# Side-chain changes at the interface between a nanobody and a YbaB/EbfC protein

The target is a YbaB/EbfC DNA-binding family protein from Actinokineospora: MTIAQQLNAITASATGPHGIEVTVNLEGKLIALTLGTAQRHMTATQLAAEIHTLTRTAATTALSQGMTVLAPYTDLLD

The starting binder is a nanobody: QVQLQESGGGLVQAGGSLRLSCTTSGFTSNRYIMSWFRQAPGEEREFVGAINNRGGRAYYADSVKGRFTISRDNAKNTFYLQMNSLKTEDTAVYYCAAFVLGREGEKPSLYWGQGTQVTVSS

Predicted starting complex, target first:
């Protein structure tokens, strides 16, 4: 894959202790959400809070992947 | 607080040229990579190219390589996207973005401008 293809394909996921999984793209946009059985054991407020936390975690991972893809082609990380 | 503002978008005929500007402010260090992205209606944002703030080497998506050039003017805190040989498929909102690495141990951040519309007519 080219650098451009790698950057455009970046996704990252984060999974919480209740089995919730969030997936985001490079800009941090939520592109997938799996609740599993978590919704049976959590209030709506608890679900929203965990999804927000996981989204922020996944977004940081996606950015790190983007920087890793770019590092061999820039002097910034050297 | 990093701030980015794009300008220079507009309507241009296929085969024409256009130069976009990204004015920057608020960087607290020199550890960042400037990039251009674009988003056509109904599509995800796609990478156009990037340039670091140190070495001047730029990287481009295959669809624009040879036609687009990224450059910078440190005296004006401005990054440019020179677009030549424009095609109708280049029609999109163009965004500049800053990938800010921060210091060792700090989480990276991504900042976006508000975007500038480029429309290429046949």
């Amino acid at each position: 894959m080219t650098i451009a293809q790698q950057l455009n394909a970046i996704t990252a996921s984060a999974t919480g202790p209740h089995g919730i999984e969030v997936t985001v793209n490079l800009e941090g946009k939520l592109i997938a959400l799996t609740l599993g059985t978590a919704q049976r054991h959590m209030t709506a407020t608890q679900l929203a809070a965990e999804i927000h936390t996981l989204t922020r975690t996944a977004a940081t991972t996606a950015l790190s992947q983007g920087m890793t893809v770019l590092a061999p082609y820039t002097d910034l990380l050297d | 607080q990093v701030q980015l503002q794009e300008s220079g978008g507009g309507l241009v005929q296929a085969g024409g040229s256009l130069r976009l500007s990204c004015t920057t402010s608020g960087f607290t260090s020199n550890r960042y990579i400037m990039s251009w992205f674009r988003q056509a209606p109904g599509e995800e944002r796609e990478f156009v190219g990037a340039i670091n703030n140190r070495g001047g080497r730029a990287y481009y998506a295959d669809s624009v390589k040879g036609r687009f050039t990224i450059s910078r003017d440190n005296a004006k805190n401005t990054f440019y996207l020179q677009m030549n040989s424009l095609k109708t498929e280049d029609t999109a909102v163009y965004y500049c973005a800053a990938f800010v690495l921060g210091r060792e141990g700090e989480k990276p951040s991504l900042y976006w401008g508000q975007g500038t519309q480029v429309t290429v007519s046949s």

The site is largely hydrophobic, built from target helix residues, including I3, A4, L7, L63, M67, L70, Y73, T74 and L76, and a loop carrying L26 and E27. At the start, the nanobody's framework covers that loop and the N-terminal helix, CDR3 lies against L63 and M67, and CDR1 and CDR2 meet the stretch around T74.

All structures and effects described here come from computational prediction, not from measurement. Numbering runs sequentially along each chain, without an antibody scheme. Each candidate is one edit away from the reference, meaning the best design so far, and is compared with it.

## 1. N30→D

Binder N30, in CDR1, only grazes target L76. With aspartate here, the candidate comes out behind in the prediction. It has no reliable pose, but one possibility is that the added negative charge sits poorly near the target's acidic C-terminal end.

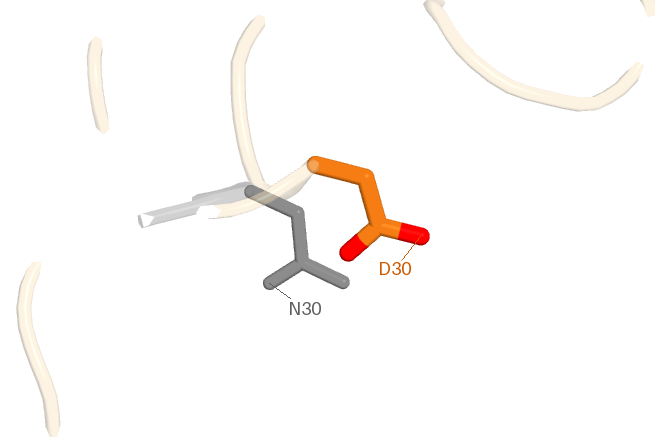
N30→D, with the old side chain gray and the new one orange; target residues, blue in the close-ups, are too distant to appear here. Each close-up shows one of several predicted models, with close polar atoms joined by dashes; the discussion ignores those that don't recur across predictions.

## 2. Y32→G

This edit removes the ring of binder Y32, which also makes only glancing contact with target L76. The result is a predicted loss, and the docking becomes uncertain. The tyrosine may support the shape of CDR1, which glycine would leave more flexible.

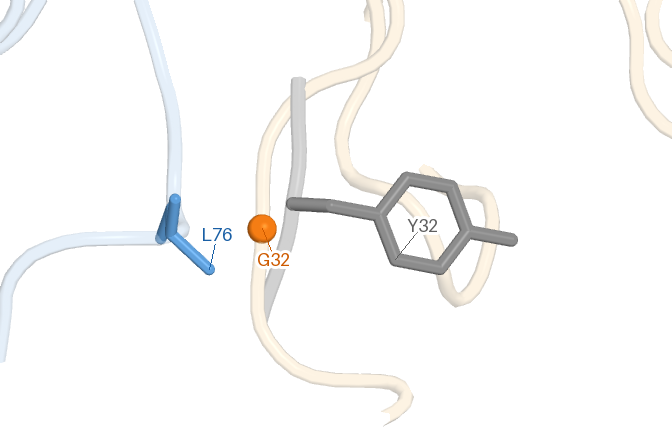
Y32→G beside target L76.

## 3. S109→G

In CDR3, binder S109 lies at the fringe of target L63. Glycine is expected to hurt. There is no dependable pose to inspect, though with so little contact to lose, added loop flexibility is a plausible cause.

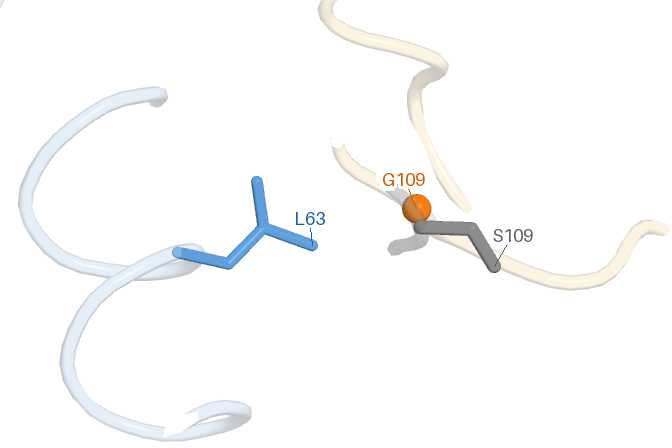
S109→G beside target L63.

## 4. K107→A

Binder K107 rests against target T60. Trimming it to alanine leaves the prediction about level, so the reference stays. A107 scarcely reaches T60, and binder N52 loses its contact with target T74, suggesting that neither contact contributes much here.

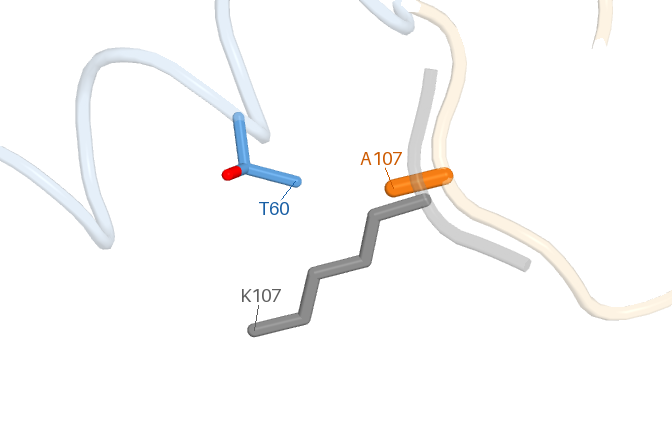
K107→A with target T60.

## 5. N52→H

Histidine replaces binder N52, a CDR2 residue lying against target T74. The modelled interaction gets weaker, and no clear binding arrangement emerges. The ring may be too bulky for a space that accommodates a small amide.

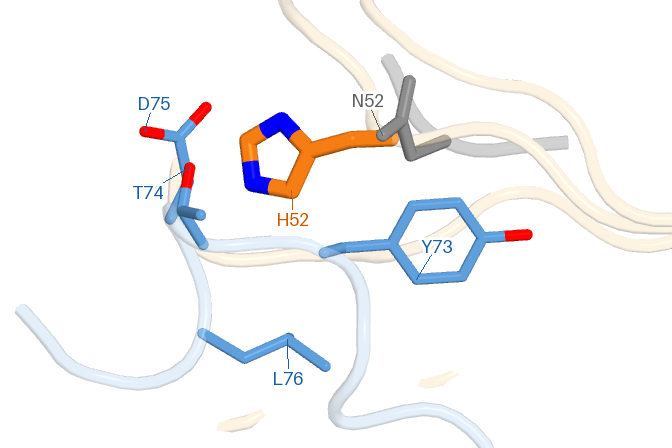
N52→H with target Y73, T74, D75 and L76.

## 6. F99→L

Binder F99 in CDR3 spans target L26 and M67, linking the loop to the helix. Leucine is predicted to impair binding. The candidate cannot be placed with confidence, but leucine probably lacks the reach and flat surface to cover both residues.

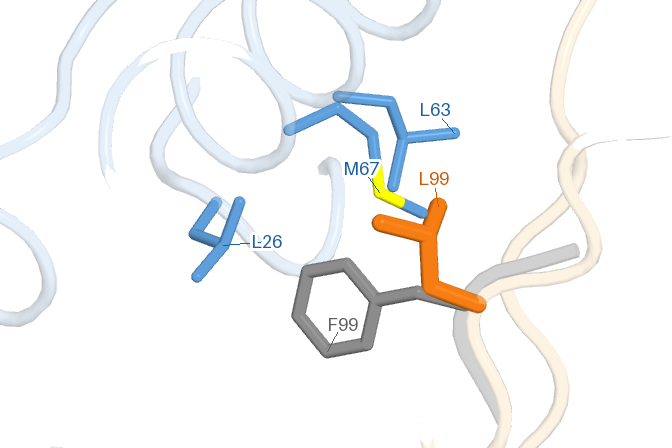
F99→L laid onto the reference pose, with target L26, L63 and M67.

## 7. L110→Y

Binder L110 makes a leucine-to-leucine contact with target L63. Changing it to tyrosine gives a predicted loss and leaves the pose unresolved. A longer, rigid ring may crowd this part of the interface.

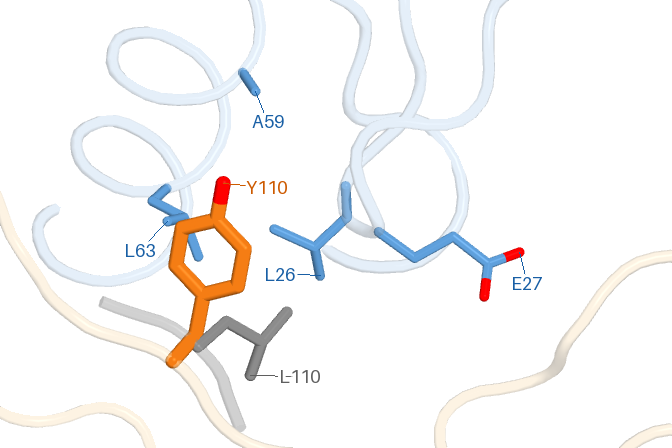
L110→Y laid onto the reference pose, with target L26, E27, A59 and L63.

## 8. Y59→F

Binder Y59 in CDR2 contacts target I3 and Y73 and hydrogen-bonds to the backbone of Y73 and T74. Phenylalanine, which lacks only the hydroxyl, comes out ahead in the prediction, and this candidate becomes the reference.

F59 gives up the hydrogen bonds, keeps I3 and Y73, and adds target L70. A buried hydroxyl must repay the cost of leaving water, and these bonds may not have done so. The plain ring seems better suited to the nonpolar patch.

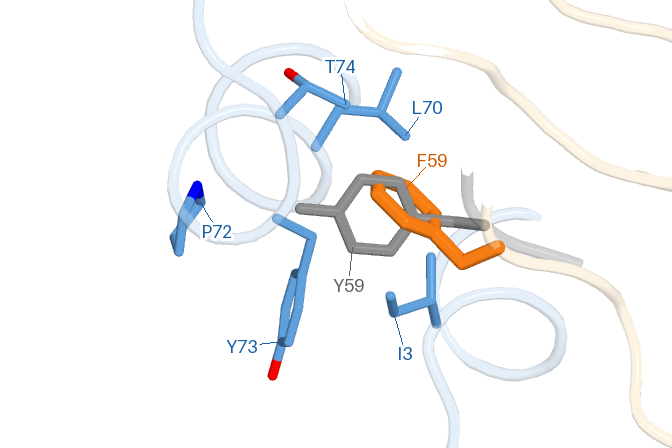
Y59→F among target I3, L70, Y73 and T74.

## 9. P108→Y

Binder P108 in CDR3 sits against target L63. Tyrosine makes no appreciable difference to predicted binding and is not kept. It touches target S64 and M67 as well as L63, so a broader footprint alone is not enough. Losing proline's rigidity may offset the extra packing.

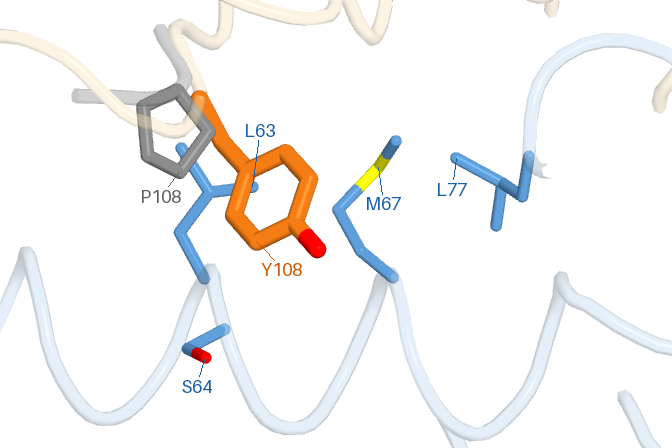
P108→Y with target L63, S64, M67 and L77.

## 10. R54→G

Binder R54 in CDR2 has no persistent contact with the target. Replacing it with glycine weakens the modelled interaction. G54 has none either, so contacts do not explain the result. A looser loop or lost long-range attraction to target D75 and D78 could contribute.

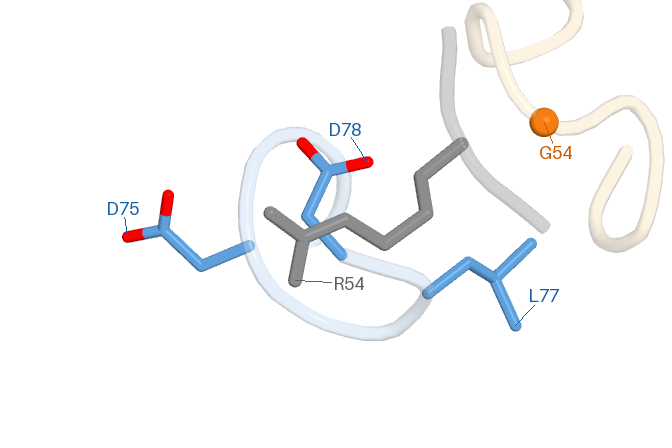
R54→G with target D75, L77 and D78.

## 11. N52→L

Binder N52, still against target T74, now becomes the nonpolar leucine. This candidate falls behind in the prediction. L52 contacts target Y73 instead, suggesting that hydrophobic packing is a poor substitute for the compact, polar amide.

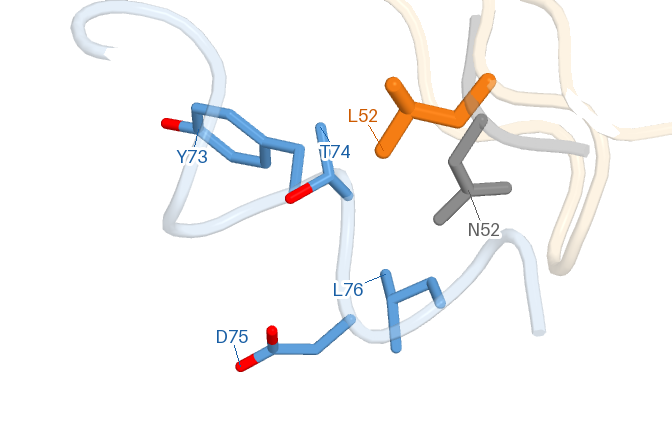
N52→L with target Y73, T74, D75 and L76.

## 12. N52→K

Lysine puts a long, charged side chain where binder N52 meets target T74. The predicted loss is large, with no trustworthy pose. Taken with histidine and leucine, this suggests a need for asparagine's size and polarity, even with acidic target residues nearby.

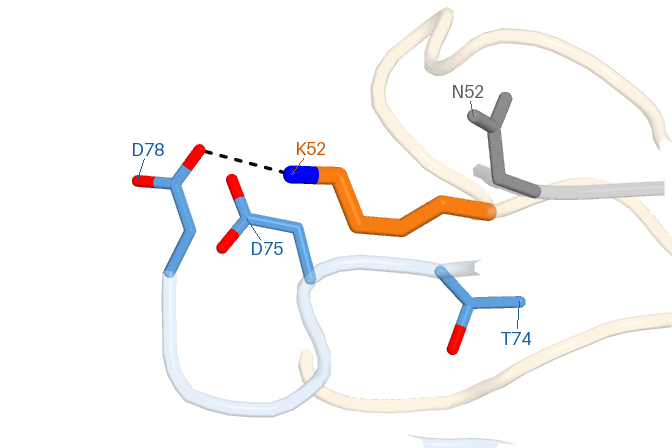
N52→K with target T74, D75 and D78.

## 13. N30→K

In the current reference, binder N30 makes no lasting target contact. With lysine, predicted binding is essentially unchanged, and the edit is set aside. K30 also stays free of the target. The earlier loss with aspartate may therefore reflect its negative charge more than a need for asparagine.

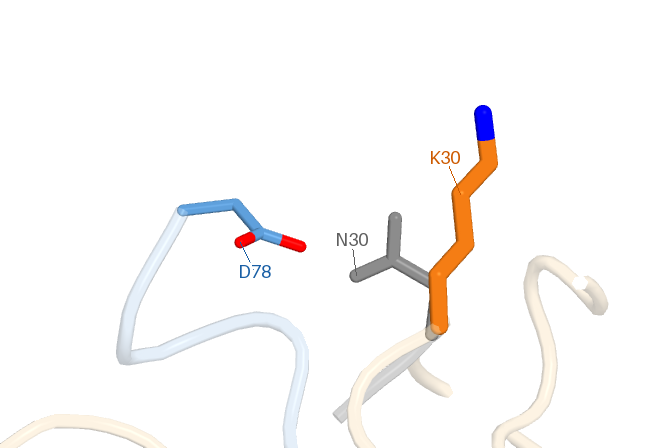
N30→K with target D78.

## 14. F99→I

Binder F99 now lies among target L26, L63, M67 and L70. Isoleucine comes out far behind in the prediction, and the complex has no well-defined arrangement. As with leucine, a smaller, branched side chain probably cannot fill the space the ring occupies.

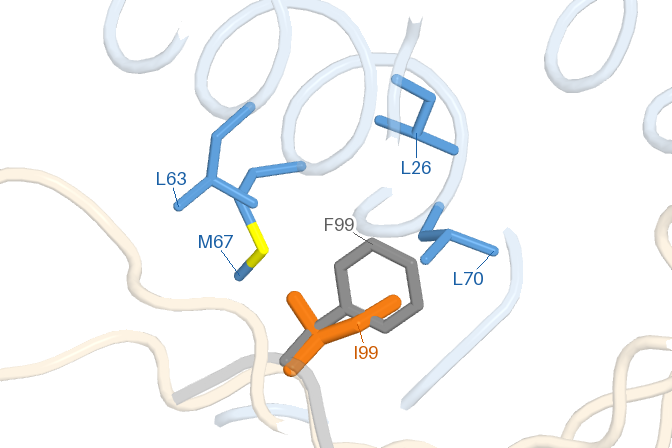
F99→I laid onto the reference pose, with target L26, L63, M67 and L70.

## 15. L101→F

Binder L101 in CDR3 contacts target M67 and L76. Phenylalanine brings a large predicted gain, and the reference now carries Y59→F + L101→F.

F101 lies against target M67, L70 and T74, and the nanobody shifts on its site. Binder R54 picks up target D78, while binder F99 and P108 leave target L63. The broader ring likely fits the hydrophobic helix face better, although its own packing cannot be separated from the effects of the shift.

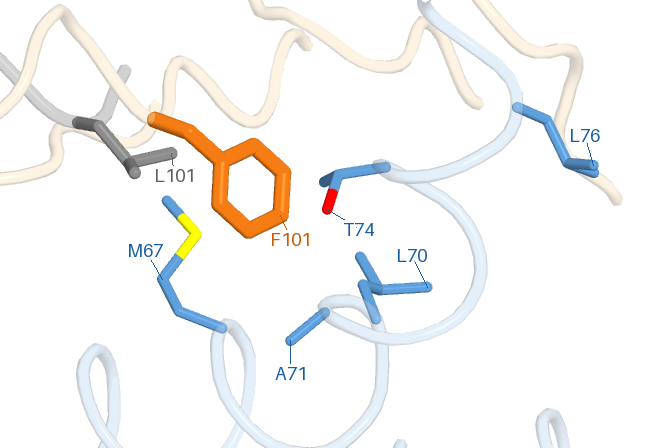
L101→F among target M67, L70, A71, T74 and L76.

## 16. L110→F

In the shifted pose, binder L110 touches target L26 and L63. Phenylalanine is predicted to impair binding severely, and no convincing pose remains. Both aromatic replacements lose ground here, which points to the ring's bulk or shape more than to tyrosine's hydroxyl.

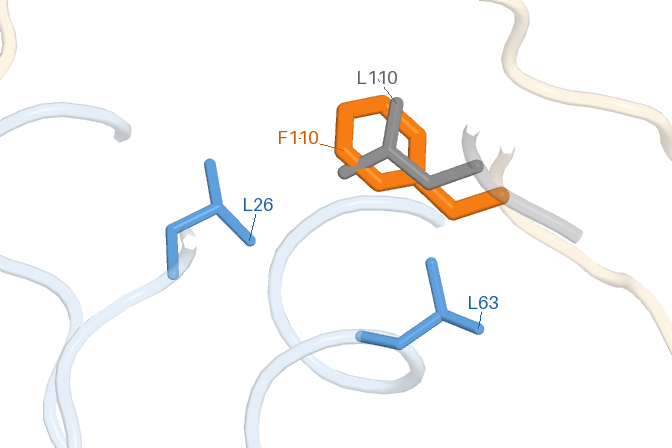
L110→F with target L26 and L63.

## 17. F99→Y

This edit adds a hydroxyl to binder F99, whose ring contacts target L26, M67 and L70. The modelled interaction gets much weaker. The new placement is uncertain, but the hydroxyl may clash or be buried without a partner. Together with the aliphatic variants, this suggests a close fit around phenylalanine.

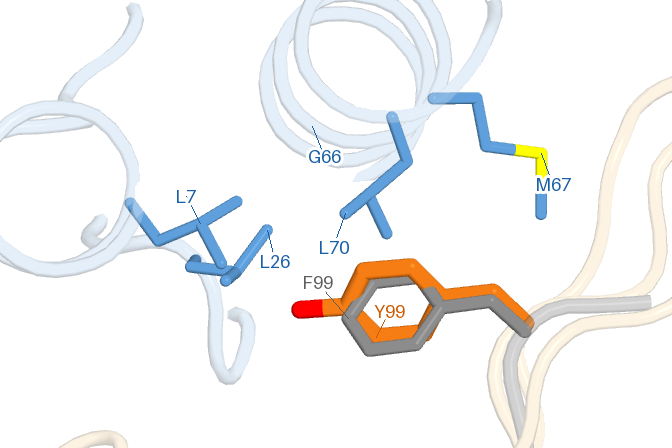
F99→Y among target L7, L26, G66, M67 and L70.

## 18. S109→G

Glycine replaces binder S109 again, now in a reference where the serine brushes target L63 and M67. The edit is again expected to hurt. G109 keeps those faint contacts, but binder P108 loses target M67 and binder L110 loses target L63. Serine probably helps hold its neighbours in position.

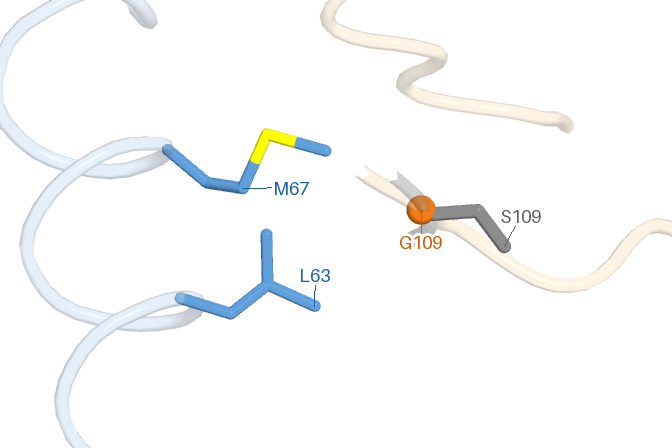
S109→G with target L63 and M67.

## The final design and what the target wants

The best design in the series carries Y59→F + L101→F: QVQLQESGGGLVQAGGSLRLSCTTSGFTSNRYIMSWFRQAPGEEREFVGAINNRGGRAFYADSVKGRFTISRDNAKNTFYLQMNSLKTEDTAVYYCAAFVFGREGEKPSLYWGQGTQVTVSS

It comes out far ahead of the start in the prediction, with moderate confidence in the modelled interface.

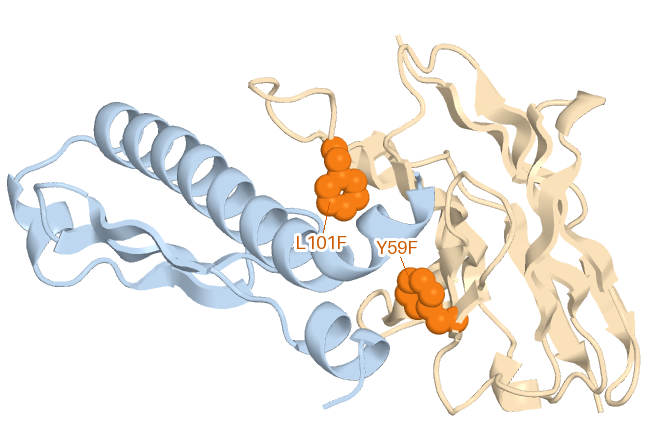
The final complex, with the target pale blue, the binder pale orange and the side chains from Y59→F + L101→F as orange spheres.

The predictions favor phenylalanine at binder positions 59, 99 and 101, with the rings converging on target L70. F59 also covers target I3 and Y73, F99 spans L26 and M67, and F101 reaches M67 and T74. At position 99, both smaller aliphatic side chains and an added hydroxyl are disfavored.

Around this core, the predictions prefer leucine at binder 110, against target L26 and L63, and asparagine at binder 52, which in the final model hydrogen-bonds to the backbone of target L76. The framework contacts were never varied, so their importance is untested. Binder F37 meets target L26, binder F47 covers target A4 and L7, and binder R45 and W112 lie against target E27, with R45 forming a salt bridge.

The changes to avoid, by prediction, are aromatic rings at binder 110, bulkier or nonpolar residues at 52, aspartate at 30, and glycine at 32, 54 or 109, where side chains seem to matter despite little direct contact. Binder positions 107 and 108 appear more forgiving, though each was tried with only one replacement.